User: An arginine on a helix of my target, a Fusobacterium thioredoxin family protein, lies against a tyrosine of a designed nanobody. What does this site want from a binder?

Target: MDMKELNTFEQLKEKVDTEEKVLIFITNDFCSVCHADLPRIDKLCEKHNFPAYHVNITNKPMVAGQFTLFSVPAVILFFKGKEYHRQVHIIDFKELEYRIEELKNAPLED

Starting nanobody: DVQLVESGGGLVQPGGSLRLSCAASGRTFSTNAMGWFRQAPGKEREFIGAINSSVTSLYYALSEYGRFTISRDNSKNTLYLQMNSLRPEDTAVYYCAAGPSRSDMRPDDADYWGQGTLVTVSS

This is the structural model for those sequences.
């Protein structure tokens, strides 16, 4: 398992702003589905060489407040610093992989 | 009588914001994907983005991402489009659409269309 955890809003903002494309996976301590999904997210992103970071929002109200939804698990794909795709509650991994592939094939120009 | 009715369009200055609403009546669309499209004069209709029936998944067209946010309130049978940092090239008729009962939507898959609301971005 390779997915680095981000602990602050500033770390999160830095990755979203600097990575051309990035997946943010959002969990909390009380979510058993999150624990099952984390290794699946990690493996999918390794398969696609897609930058991915984990955020645990337990006791992190500033980070939790930056997402408009607090339902976990959540996955957000950012492209050039902007939200492209979001899933919450139950992750559809077929759709997630399709959206990852869409970003891998996206034009890199402004 | 089944209708999708857009509202919130109008004239706005470049850099401005608008929030469009799409009120559905005559039936509930809680099992349908819903989305936004637009058509500028002399151009083909363009997909903007879509949100699934359970409000658990959304995505945007890569050509339109970054300035628009889609949301949905199934209890009000209403779809929303928040548009920010508007530019003259965003001038178009904006359409609400509802697709098949599955979780995704494509431009060719929409079964229901609103009449559209005009957004004009001009000084």
């Amino acid at each position: 398992m390779d997915m680095k955890e981000l602990n602050t809003f500033e770390q999160l903002k830095e990755k979203v702003d600097t990575e051309e494309k990035v997946l943010i996976f959002i969990t909390n301590d009380f979510c058993s589905v999150c624990h099952a999904d984390l290794p699946r997210i990690d493996k999918l992103c390794e398969k696609h060489n897609f930058p991915a970071y984990h955020v645990n929002i337990t006791n992190k109200p500033m980070v939790a407040g930056q997402f408009t939804l607090f339902s976990v698990p959540a996955v957000i794909l950012f492209f050039k610093g902007k939200e492209y795709h979001r899933q919450v509650h139950i992750i559809d991994f077929k759709e997630l992989e399709y959206r990852i592939e869409e970003l891998k094939n996206a034009p890199l120009e402004d | 009588d089944v209708q999708l009715v857009e509202s919130g369009g109008g004239l706005v200055q470049p850099g401005g914001s608008l929030r469009l609403s799409c009120a559905a009546s005559g039936r509930t669309f809680s099992t349908n994907a819903m989305g936004w499209f637009r058509q500028a004069p002399g151009k083909e209709r363009e997909f903007i983005g879509a949100i699934n029936s359970s409000v658990t998944s959304l995505y945007y067209a890569l050509s339109e991402y970054g300035r628009f946010t889609i949301s949905r309130d199934n209890s009000k049978n209403t779809l929303y489009l928040q548009m920010n940092s508007l530019r003259p090239e965003d001038t178009a008729v904006y359409y609400c659409a509802a697709g098949p009962s599955r979780s995704d939507m494509r431009p060719d898959d929409a079964d229901y269309w609103g009449q559209g609301t005009l957004v004009t971005v001009s000084s």

Model: Every structure and binding effect here is computed, not measured. Numbering is sequential along each chain, not by antibody convention. Each round is compared with the parent sequence, the best design so far.

User: In your opinion, does T56Y push affinity up or down?

Model: Far down, by prediction. Thr56 in the binder's CDR2 pairs backbones with target Val88 and rests against His89. Tyrosine leaves no reliable binding pose, perhaps because its ring crowds that pairing.

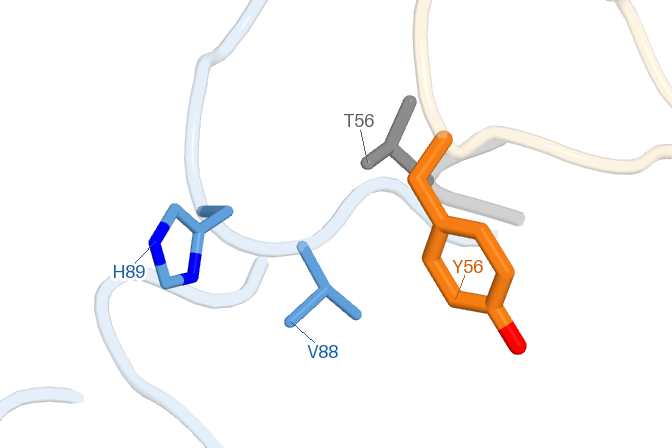
T56Y with the old side chain in gray, the new in orange, and target Val88 and His89 in blue. Each close-up shows one of several predicted models, with close polar atoms joined by dashes; a bond that most other predictions lack is treated as absent in the text.

User: Tell me if L58E+Y59F compromises binding.

Model: Yes, predicted binding suffers badly. Binder Leu58 hydrogen-bonds through its backbone to target His85 and Arg86 and leans on Arg86, while binder Tyr59 lies against target His85 and Arg99. The variant has no dependable placement, and this round cannot separate the edits.

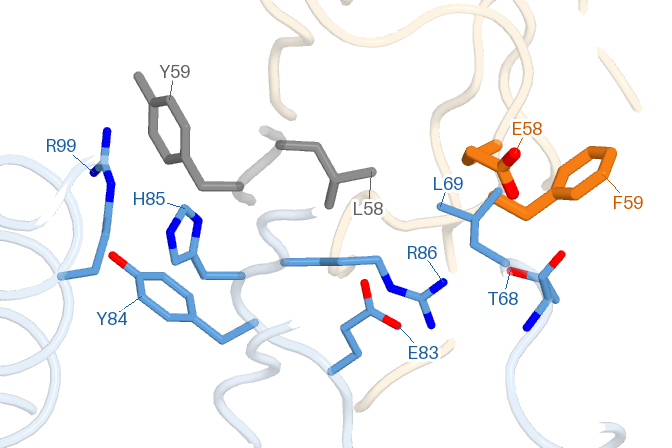
L58E+Y59F laid onto the parent's pose, with target His85, Arg86 and Arg99.

User: True or false: V55G makes a weaker binder.

Model: False, it is predicted stronger and joins the parent sequence. Val55 in CDR2 only grazes target Val88, and glycine makes no lasting contact. Its flexibility might help the neighboring backbone settle.

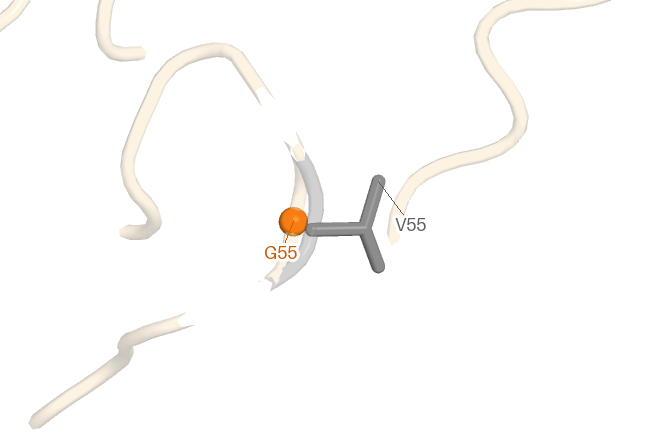
V55G, with no target residue close enough to draw.

User: Does T56N+S103D move affinity up or down?

Model: Neither, the prediction suggests, so the parent stays. Binder Asn56 keeps threonine's backbone pairing and packing with target Val88. In CDR3, Ser103 brushes target Glu95, whereas aspartate holds no contact. Binder Ser57 loses its hydrogen bond to target Glu95, and binder Asp104 its salt bridge to target Arg99, so neither link appears indispensable.

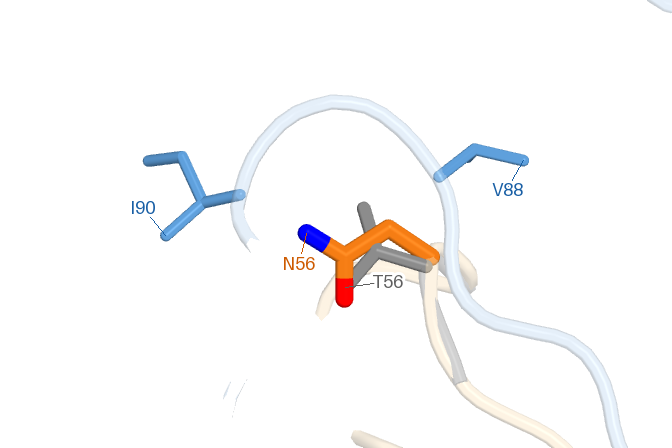
T56N with target Val88 and Ile90.

User: Tell me if Y59S harms binding.

Model: Yes, modelled binding drops sharply. Serine hydrogen-bonds to target His85 and Arg99, but apparently cannot replace the ring's broad contact with them. Binder Leu58 and Tyr60 also lose packing, and Asp104 its salt bridge.

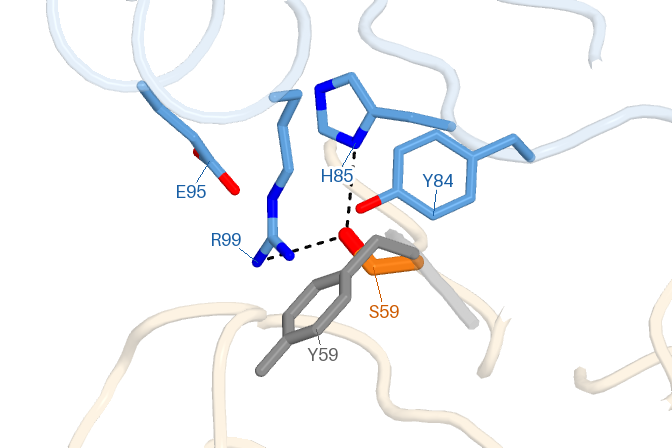
Y59S with target Tyr84, His85, Glu95 and Arg99.

User: True or false: N32Y+A110V weakens the binder.

Model: False, predicted binding improves, and both edits carry forward. Neither position 32 in CDR1 nor 110 in CDR3 steadily touches the target, before or after. Binder Asp104 gains a hydrogen bond and packing with target Tyr98, though it nears the like-charged Glu102. The benefit may be indirect, and neither edit can claim it alone.

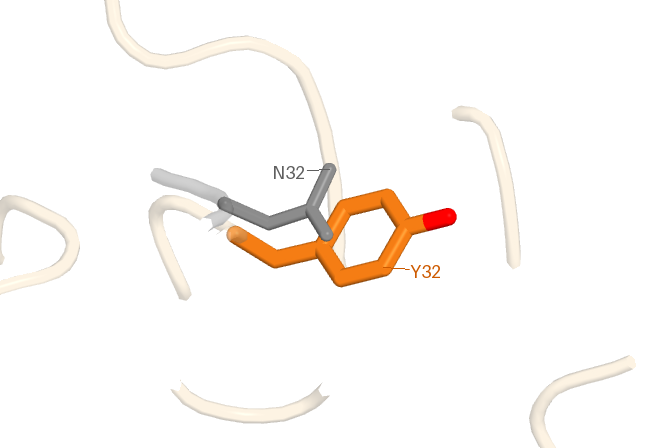
N32Y, with no target residue near enough to show.

User: Which way does L58I+D104M push affinity?

Model: Steeply down, as modelled. Binder Ile58 keeps the backbone bonds but loses leucine's packing against target Arg86. Binder Met104 merely skims target Arg99, giving up aspartate's salt bridge there and its contacts with Tyr98. Either edit could be responsible.

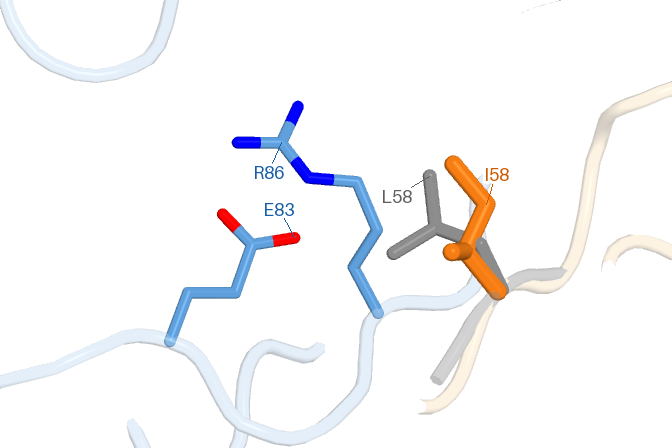
L58I with target Glu83 and Arg86.

User: Does Y59D compromise binding?

Model: Yes, severely, by prediction. The ring against target His85 and Arg99 gives way to a short carboxylate, and no convincing complex forms. An opposite charge to Arg99 seems a poor substitute for packing.

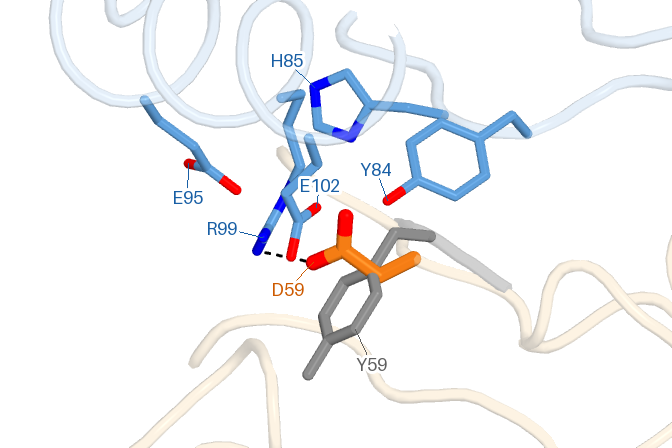
Y59D with target His85, Glu95, Arg99 and Glu102.

User: True or false: Y59R gives a weaker binder.

Model: True, it is predicted far weaker. The new arginine trades target His85 for Tyr84 and still meets Arg99, whose positive charge probably repels it. Binder Leu58 and Tyr60 lose packing, and Asp104 its hydrogen bond to target Tyr98.

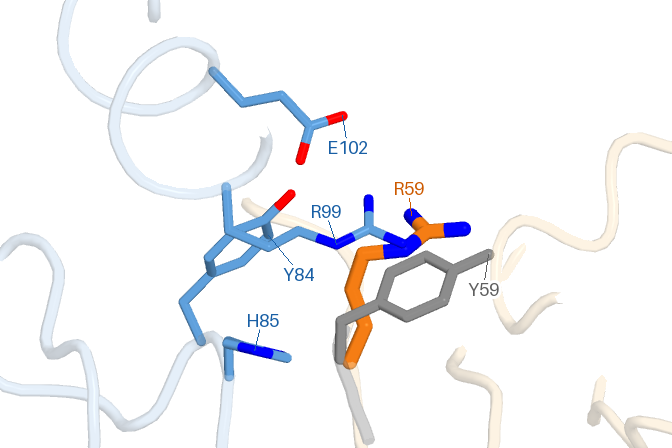
Y59R with target Tyr84, His85, Arg99 and Glu102.

User: Would you expect S57I to raise or lower affinity?

Model: I'd expect it far lower. Ser57 in CDR2 hydrogen-bonds to target Glu95, while the isoleucine variant finds no trustworthy pose. A branched, greasy side chain may not fit this polar spot.

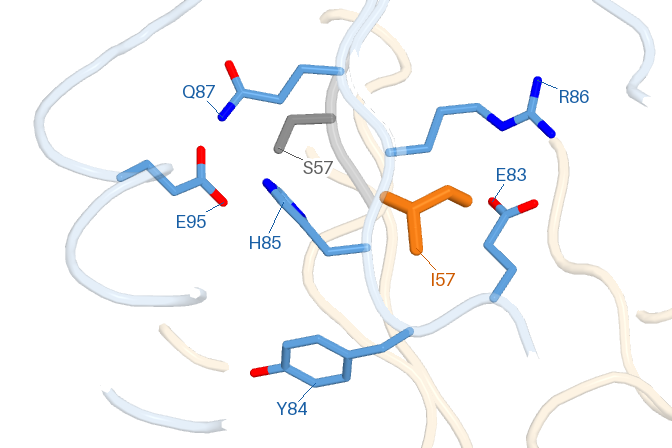
S57I laid onto the parent's pose, with target His85, Gln87 and Glu95.

User: Tell me if S57R+L58G undermines binding.

Model: Yes, computed binding falls greatly, with no settled pose. The edits remove the hydroxyl facing target Glu95 and the side chain covering target Arg86. Crowding, lost packing or both could contribute.

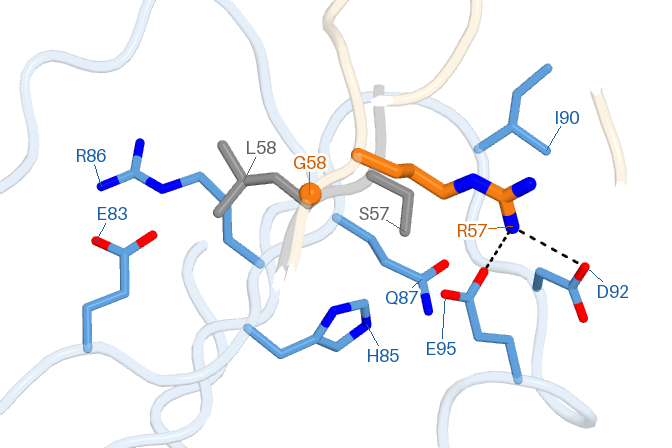
S57R+L58G with target Arg86, Gln87, Asp92 and Glu95.

User: True or false: S57D weakens binding.

Model: True, the predicted loss is large and the placement uncertain. Where serine bonds to target Glu95, aspartate would bring negative charges together.

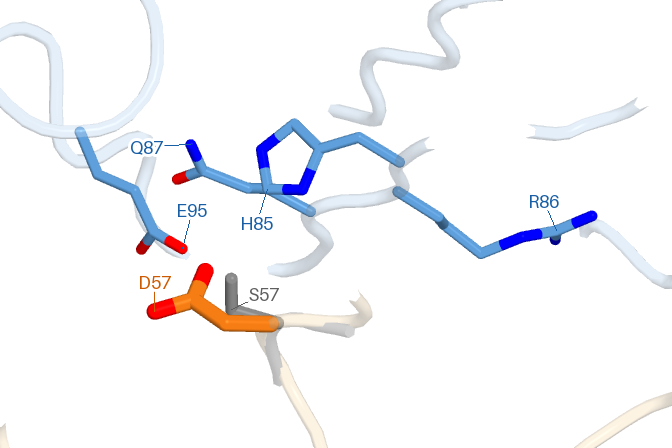
S57D laid onto the parent's pose, with target His85, Gln87 and Glu95.

User: Does L58I alone send affinity up or down?

Model: Predicted affinity barely shifts, and the parent stays. Here isoleucine preserves leucine's backbone bonds and its packing against target Arg86. That implicates D104M, alone or in combination, in the earlier paired loss.

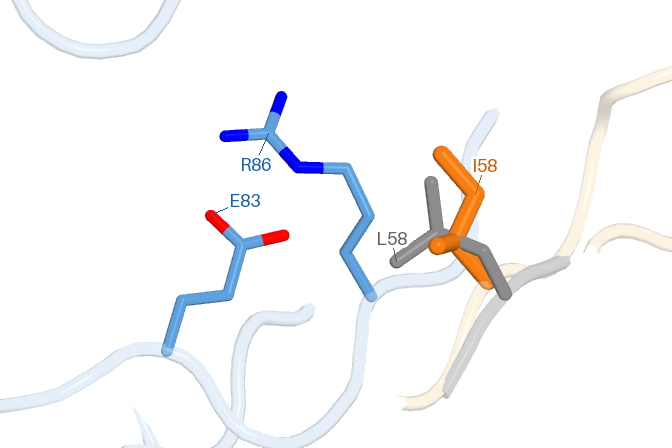
L58I beside target Glu83 and Arg86.

User: Tell me if S57H compromises binding.

Model: Yes, heavily, in the prediction. With histidine replacing the serine bonded to target Glu95, no credible pose emerges. Every replacement tried here is larger than serine, which suggests limited room.

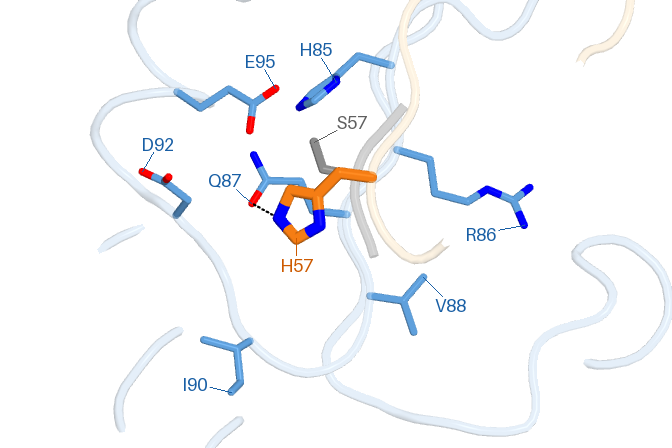
S57H with target His85, Gln87, Ile90 and Glu95.

User: True or false: L58E alone makes a weaker binder.

Model: True, much weaker as modelled, with no reliable placement. Glutamate might attract target Arg86, but it sacrifices leucine's nonpolar contact there and may repel target Glu83. This edit suffices to explain the L58E+Y59F result, leaving phenylalanine's effect unknown.

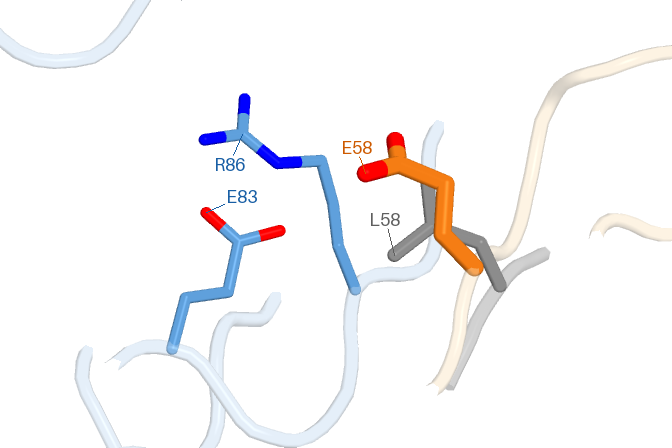
L58E laid onto the parent's pose, with target Glu83 and Arg86.

User: What is your view of Y59E: affinity up or down?

Model: Far down, by prediction, and the pose is unresolved. Despite reaching farther than aspartate, glutamate seems no better at replacing the ring against target His85 and Arg99.

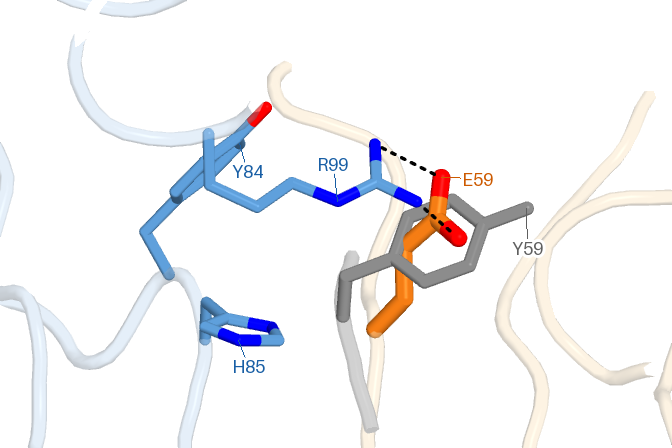
Y59E with target Tyr84, His85 and Arg99.

User: Tell me if L58W impairs binding.

Model: It doesn't; it strengthens predicted binding and is kept. Tryptophan retains leucine's backbone bonds and packing with target Arg86, while adding contact with Val88 and a hydrogen bond to Glu83. Its broad ring and NH group plausibly suit this partly charged strand. Binder Tyr65 gains packing with target Phe79 and binder Ser103 bonds to target Glu95, though binder Tyr60 leaves target Glu83.

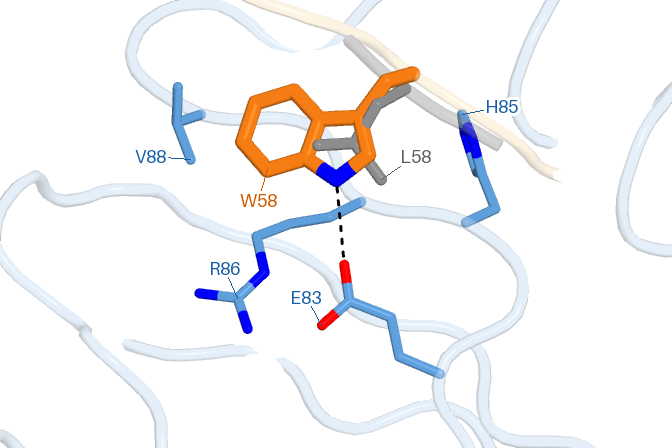
L58W with target Glu83, His85, Arg86 and Val88.

User: Which variant ranks highest overall?

Model: N32Y+V55G+L58W+A110V, which has a confidently modelled interface and is predicted to bind far better than the start.

Its sequence: DVQLVESGGGLVQPGGSLRLSCAASGRTFSTYAMGWFRQAPGKEREFIGAINSSGTSWYYALSEYGRFTISRDNSKNTLYLQMNSLRPEDTAVYYCAAGPSRSDMRPDDVDYWGQGTLVTVSS

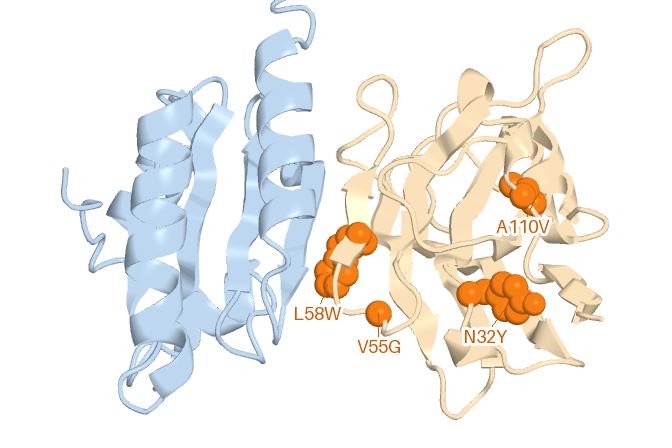
The whole final complex, target pale blue and binder pale orange, with side chains that differ from the start as orange spheres.

User: So what does this target want?

Model: The predictions favor a binder strand running along the target's, with binder Thr56, Trp58 and Tyr60 pairing backbones with target Val88, Arg86 and Tyr84. Framework Leu62 and Tyr65 extend the interface over target Phe79.

On the binder, they favor a nonpolar side chain at 58, with tryptophan the best tried, and tyrosine at 59 against target His85 and Arg99. The preceding positions do best small: glycine at 55, threonine or perhaps asparagine at 56, and serine at 57, which in the final design rests against target Gln87. In CDR3, polar Ser103 and Asp104 engage the target helix at Glu95, Tyr98 and Arg99. Binder Tyr32 and Val110 are supported only as a pair.

The predictions argue against bulk at 56, larger or charged residues at 57, glutamate at 58, serine or a charge at 59, and probably methionine at 104.